Side-chain preferences of a minibinder against a TnsA endonuclease N-terminal domain-containing protein

The surface covered by the binder was a largely hydrophobic patch of helices, strands and loops on a TnsA endonuclease N-terminal domain-containing protein from unclassified Actinomycetota. All structures and binding outcomes described here were computed, not measured.

Target sequence: MKVKDKISQYRYKDINFAHDSEREFAKILDFYDIKWQYEPKTFPVEWSREGNLIVSFTPDFYLPDYGLFIELTTLNQKLVTKKNKKLKLLKELHPEINIKLFYKKDFQSLLFSKQINR

Starting minibinder, 87 residues: DKAKKAYIKAFAKEFFNLIKKAKPNNGFALLYFAIGLPELKSNEDFNKEDFKIFFEEFIKLFKEFGLDTSQLEKIYKKFIKEIFGEQ

Modelled complex:
Amino acid sequence: MKVKDKISQYRYKDINFAHDSEREFAKILDFYDIKWQYEPKTFPVEWSREGNLIVSFTPDFYLPDYGLFIELTTLNQKLVTKKNKKLKLLKELHPEINIKLFYKKDFQSLLFSKQINR
Amino acid sequence: DKAKKAYIKAFAKEFFNLIKKAKPNNGFALLYFAIGLPELKSNEDFNKEDFKIFFEEFIKLFKEFGLDTSQLEKIYKKFIKEIFGEQ
């Protein structure tokens, strides 16, 4: 019998984040007093030939002071490719939307490289 | 010493190159800086003076790239106060 698992929730400010990296991102934004909204809007990006919605895209964050949507990117290669396709579709349909992929791995790779060379 | 100062300045340039590679607007550049500071502290043994050297080089690069630096100082001051306890 499985006890219903203690919900391993990445909870912060009454939001259950999908990943701990998103929760940590929100905490950093709060530390620097940068306003943010978590997953505030879902964009339809692909429809079937019959006109039924088949793909939508919900950016992870919106930063209202900058009019900027942020999508956090992980190491999973299939998810990165799928996100890039969705992002391309979104930009074709809504070129006015300001959205960027944030690659936390780029910082981690830089910092890790400097640690090794110490 | 002079070697450490040169290392810190070179590191600031590489940090800025990550930002530049992302082809940022001002908000995205500020975000990269804000998130990068805790990562830098976690991975480098920089004292307060080392961060000052880093920040001065970084703000120069930001200006040369044509980005607004007014929010950089706010982010930096808050970070330094949290880490080293000064206003």

Binder helix 2 supplied much of the starting interface, supported by helices 1 and 4. Each design was compared with the baseline, the best design so far, whose mutations it inherited. Residues belong to the binder unless assigned to the target.

1. The design with Y to V at position 7, G to T at position 27 and F to M at position 79 was predicted to bind less strongly than the baseline. The original residues had only grazed the target, and the mutant could not be placed reliably, so contacts did not explain the loss.

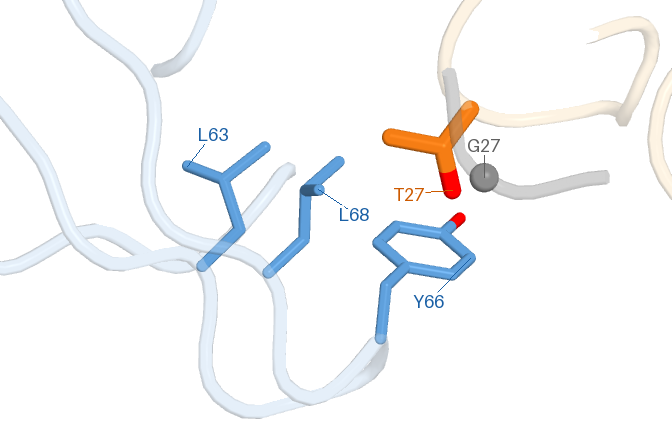
G (gray) to T (orange) at position 27, overlaid on the earlier pose, with target L63, Y66 and L68 in blue. Only one of the repeated predictions is pictured each time, with dashes for its possible hydrogen bonds; the description keeps to bonds found in a majority of the models.

2. With L to M at position 31 and I to Y at position 35, the target was predicted to find the binder an essentially unchanged partner. In helix 2, M31 retained leucine's contacts with target F25, L63 and I70, while the larger Y35 additionally reached target K104 and F107. E39 lost its salt bridge to target K104, perhaps offsetting that gain.

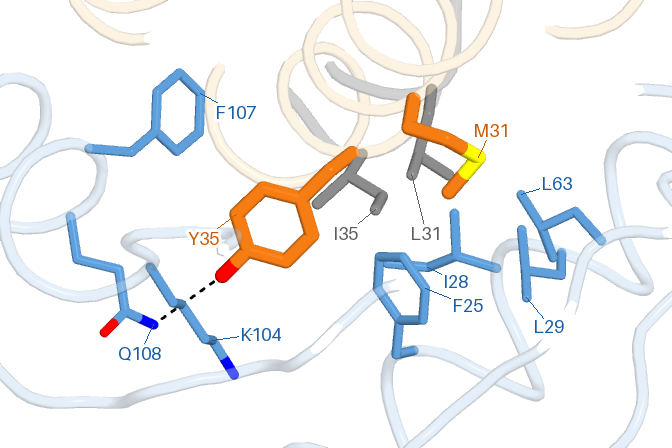
L to M at position 31 and I to Y at position 35, with target F25, L63, K104 and F107.

3. Grafting E to R at position 39, K to V at position 78 and F to A at position 79 onto the baseline loosened its predicted grip. E39 and K78 had formed salt bridges with target K104 and D33, respectively. The new pose was uncertain, but reversing one charge and removing the other plausibly contributed.

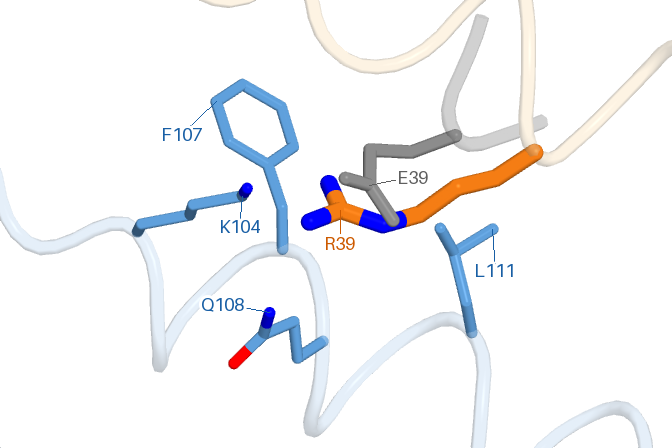
E to R at position 39, overlaid on the earlier pose near target K104 and F107.

4. The design with F to M at position 11 was modelled as binding about as strongly as the baseline. F11, in helix 1, had rested against target L110, L111 and K114. Methionine might supply similar hydrophobic bulk, although its contacts could not be established.

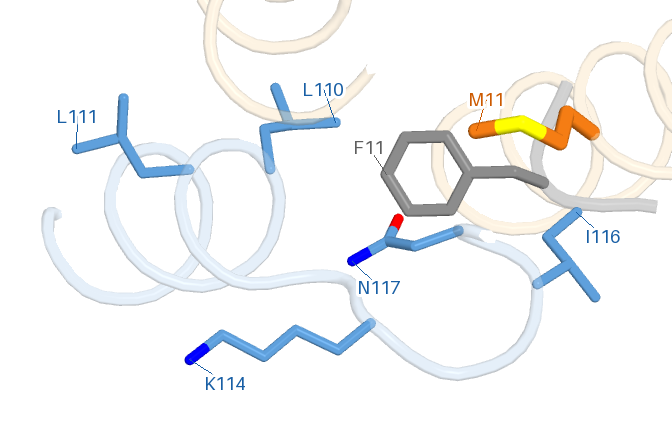
F to M at position 11, with target L110, L111 and K114.

5. Introducing L to R at position 18 gave the target a tighter predicted partner, which became the baseline. L18, in helix 1, had lain against target D106, F107 and L110, whereas arginine held no persistent contact. The binder shifted, L31 exchanged target F25 for F102, and F11 and F15 lost packing. These changes did not readily explain the gain.

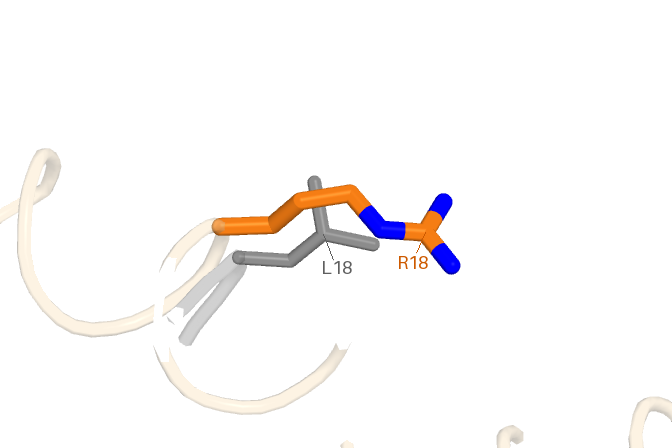
L to R at position 18, with the old binder overlaid on the new pose.

6. Adding P to S at position 38 and E to V at position 82 greatly loosened the computed grip. P38 in helix 2 had contacted target L110, and E82 in helix 4 target F31. No dependable pose emerged, and either mutation could have been responsible.

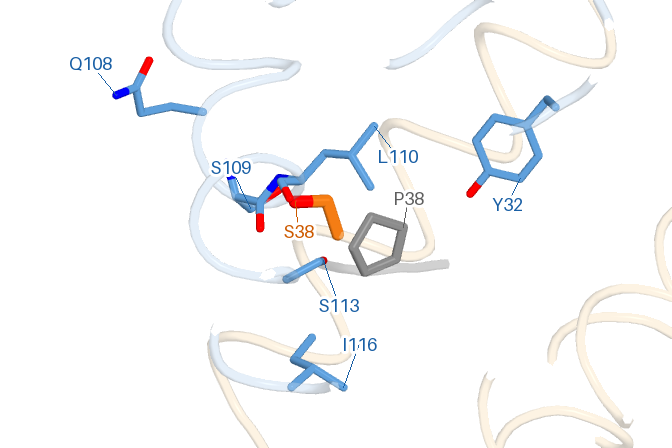
P to S at position 38, overlaid on the earlier pose near target Y32 and L110.

7. With L to M at position 31 alone, predicted binding was weaker than the baseline's. L31 had contacted target I70 and F102; methionine's placement was uncertain. Its earlier tolerance alongside Y35, before the binder shifted, suggested that its fit depended on the surroundings.

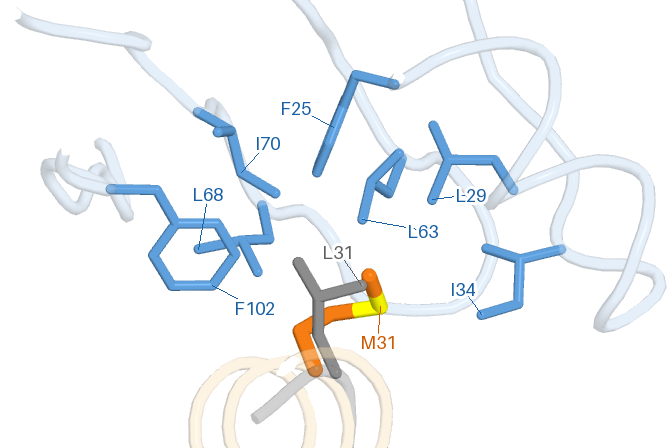
L to M at position 31, with target F25, I70 and F102.

8. After F to L at position 28 and P to E at position 38, the target was expected to find the binder a comparable partner. In a shifted pose, L28 kept target K100 but lost target L68 and F102. E38 lay against target I28 and hydrogen-bonded to target Y32, which lost its bond to the A34 backbone. Gains and losses may have cancelled.

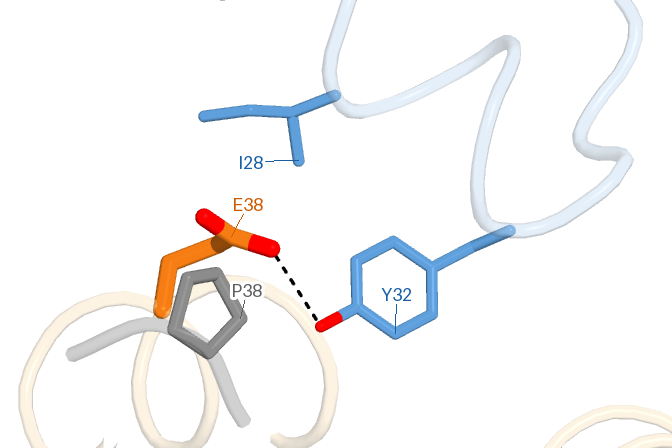
P to E at position 38 near target I28 and Y32, with the old binder overlaid on the new pose.

9. Grafting on A to R at position 34, E to N at position 39 and I to R at position 75 sharply weakened the predicted grip. A34 and I75 had both nestled against target Y32. Long, charged side chains may have crowded that ring, though no reliable structure confirmed this.

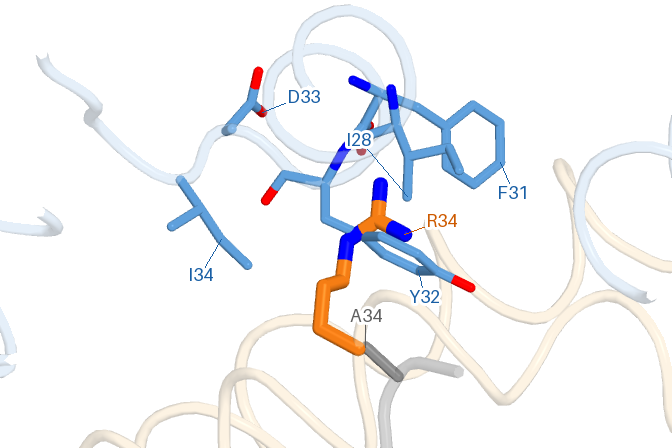
A to R at position 34, overlaid on the earlier pose near target F31 and Y32.

10. The design with Y to F at position 32, P to L at position 38 and E to D at position 82 was predicted to bind far less strongly. Binder Y32 had hydrogen-bonded to target D106, and phenylalanine lacks its hydroxyl. Packing against target L110 and F31 was also at stake, and the unresolved pose left the cause open.

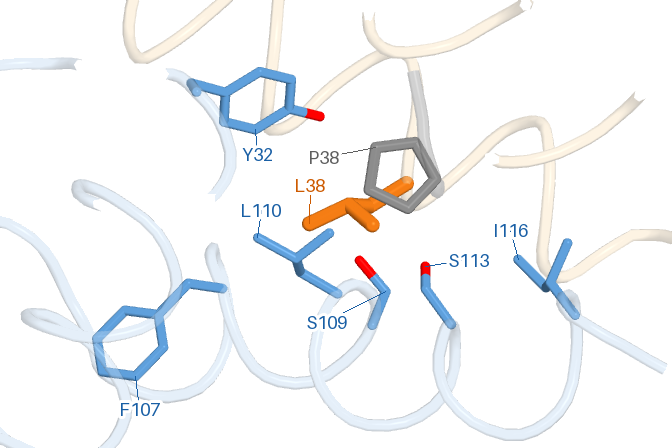
P to L at position 38, overlaid on the earlier pose near target Y32 and L110.

11. Engineering in L to V at position 30 left the target a similar predicted partner. Both side chains met target Y66 from helix 2, suggesting that a smaller hydrophobic residue sufficed.

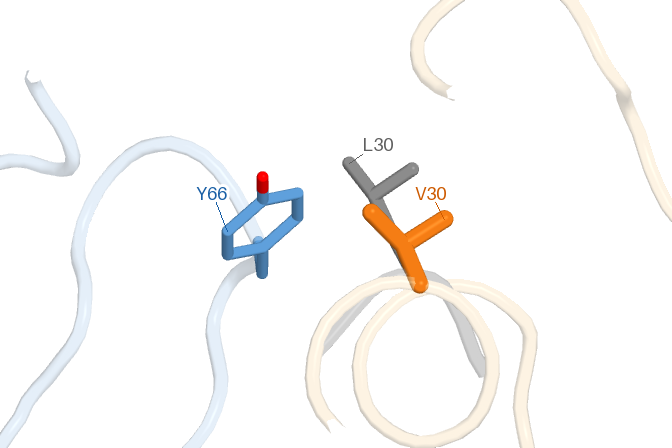
L to V at position 30, with target Y66.

12. Adding L to V at position 37 and I to A at position 75 loosened the modelled grip. L37 had brushed target Y32, while I75 had packed against it. Shortening both may have uncovered the ring, although the new arrangement was uncertain.

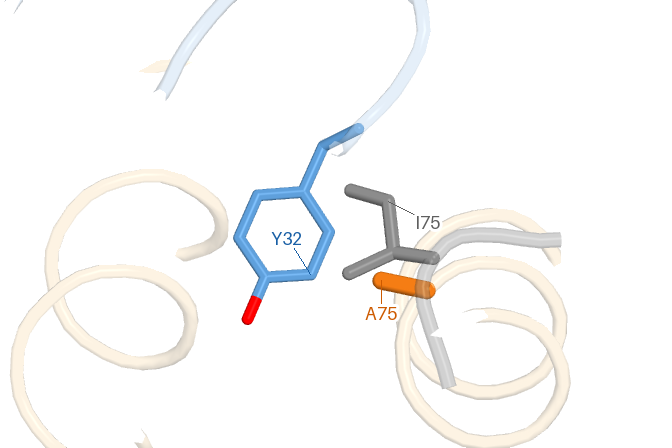
I to A at position 75, with target Y32.

13. The design with I to M at position 35 and E to D at position 39 was predicted to bind more strongly and became the baseline. M35 kept target F102 and F107, gave up target D106 and reached target F25, I28 and L29, a hydrophobic group that plausibly suited its flexible chain. D39 met target Q108, whereas E39 had only skimmed target S109. Neither mutation was tested alone.

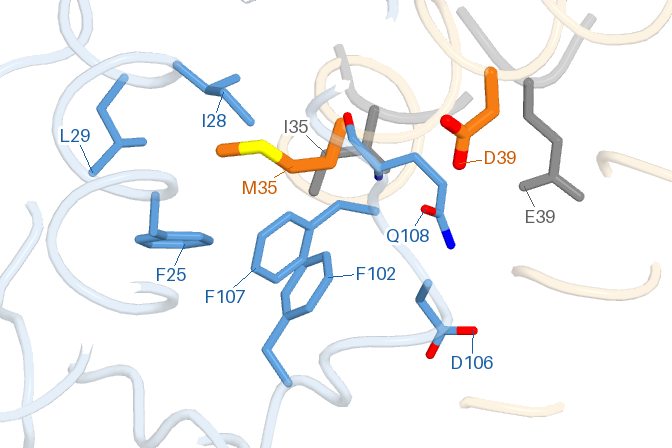
I to M at position 35 and E to D at position 39, with target F25, I28, F102 and Q108.

14. With F to L at position 15, K to G at position 23 and P to E at position 38, the target gained a far tighter predicted partner, the next baseline. L15 reached target F107 where F15 had lacked a stable contact, and G23 preserved the loop's backbone hydrogen bond to target K100. E38 replaced proline's marginal contacts with packing against target I28 and Y32, again hydrogen-bonding to the latter as A34 ceased to. R18 also gained a salt bridge to target D106, so the benefit may have been distributed.

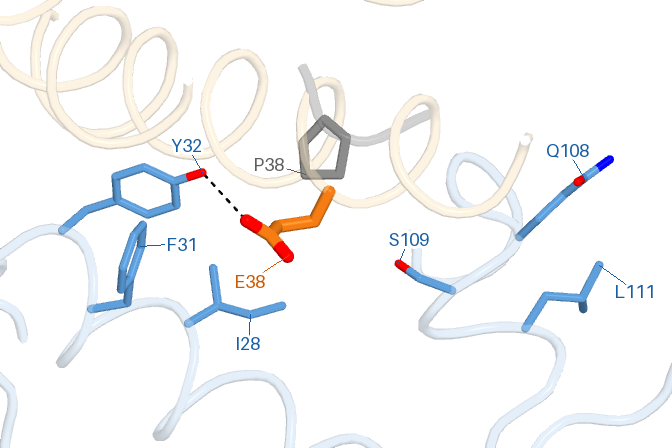
P to E at position 38, with target I28 and Y32.

15. Grafting on E to K at position 14 and N to D at position 25 improved the predicted grip, and both were carried forward. Unlike E14, K14 engaged target D106 through packing and a hydrogen bond to its backbone. In the loop, D25 stayed against target K100 and restored a hydrogen bond to target N98 lost in the preceding design. Both new charges complemented their target neighbours, which may have helped.

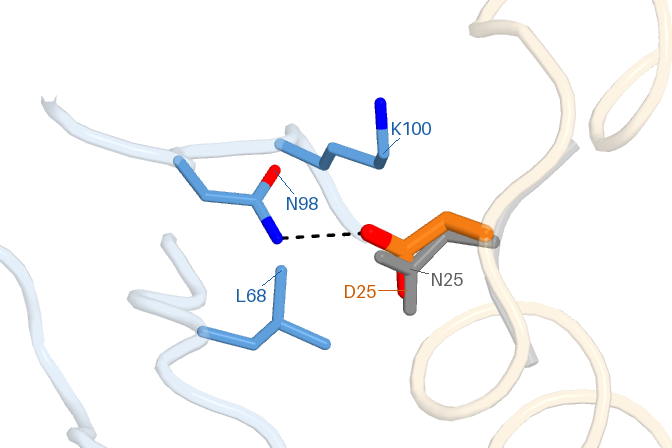
N to D at position 25, with target L68, N98 and K100.

16. The design with P to V at position 24 was computed to bind about as strongly as the baseline. Neither residue made lasting contact with the target, consistent with a tolerant loop position.

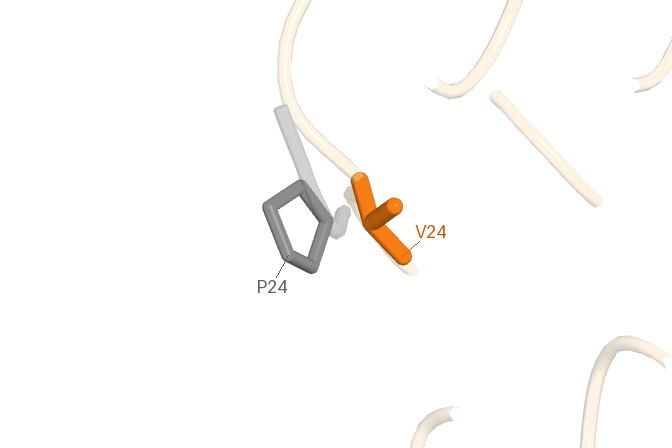
P to V at position 24.

17. Given F to L at position 28 and L to A at position 31, the binder was predicted to remain much the same partner. L28 retained only target K100, and A31 traded target F25, L63 and I70 for F102. Hydrogen bonds to target D106 also disappeared, so the contacts left this tolerance unexplained.

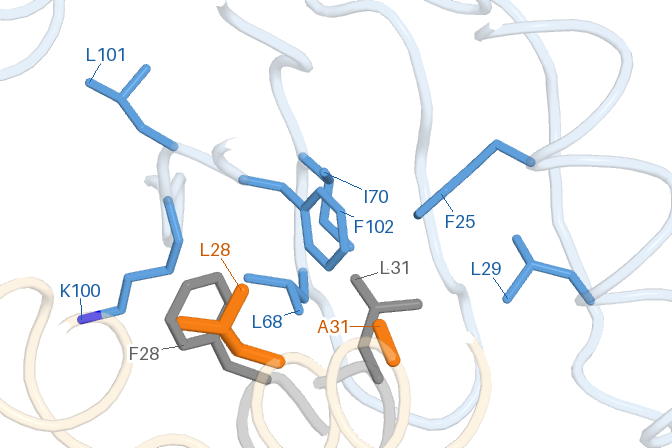
F to L at position 28 and L to A at position 31, with target F25, I70, K100 and F102.

18. Adding F to Y at position 28, Y to R at position 32 and M to Q at position 35 loosened the predicted grip. Y28 exchanged target I70 and L101 for F102. R32 formed a salt bridge with target D106 but lost tyrosine's bond to the target Y103 backbone, and Q35 relinquished target F25, I28, F102 and L110. The binder shifted, and F11 and K14 lost contacts. Greater polarity probably suited this hydrophobic surface poorly.

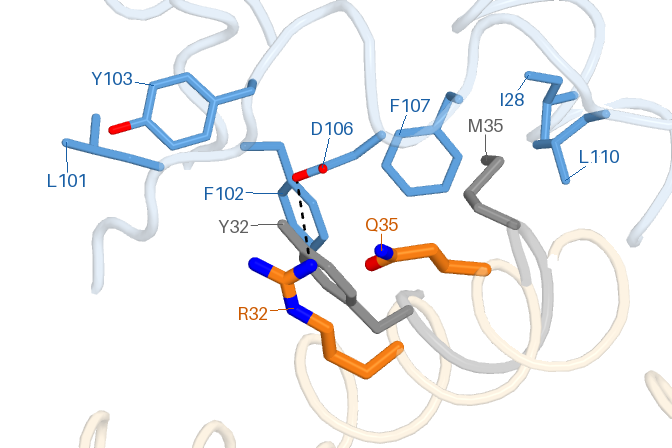
Y to R at position 32 and M to Q at position 35, with target I28, F102, D106 and F107.

Design 15 was the best overall and was predicted to bind far more strongly than the starting binder, with a confidently modelled interface. It carried the new residues K14, L15, R18, G23, D25, M35, E38 and D39.

Final sequence: DKAKKAYIKAFAKKLFNRIKKAGPDNGFALLYFAMGLEDLKSNEDFNKEDFKIFFEEFIKLFKEFGLDTSQLEKIYKKFIKEIFGEQ

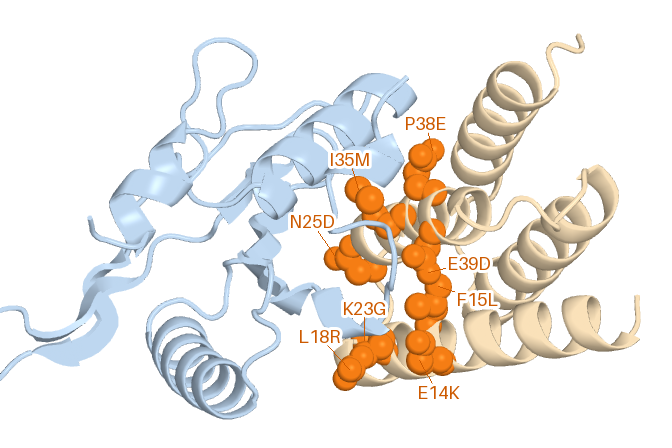
The final complex, with the target pale blue, the binder pale orange and side chains changed from the start as orange spheres.

The predictions favored a hydrophobic centre on helix 2, with flexible M35 against target F25, I28, F102 and F107, and a tyrosine at position 32 combining packing with hydrogen bonds. Around it, they favored L15 against target F107, basic residues at positions 14 and 18 near target D106, and acidic hydrogen-bonding residues at positions 25, 38 and 39, facing target N98, Y32 and S109, respectively. Among these mutations, only R18 was isolated as beneficial. Positions 24, 28 and 30 tolerated the aliphatic replacements tried.

The predictions also favored keeping small A34 and bulky, nonpolar I75 against target Y32, and K78 and E82 beside target F31, with K78 bridging to target D33. They argued against crowding or uncovering target Y32, removing that salt bridge, or making the centre of helix 2 more polar, although each warning rested on mutations made in combination.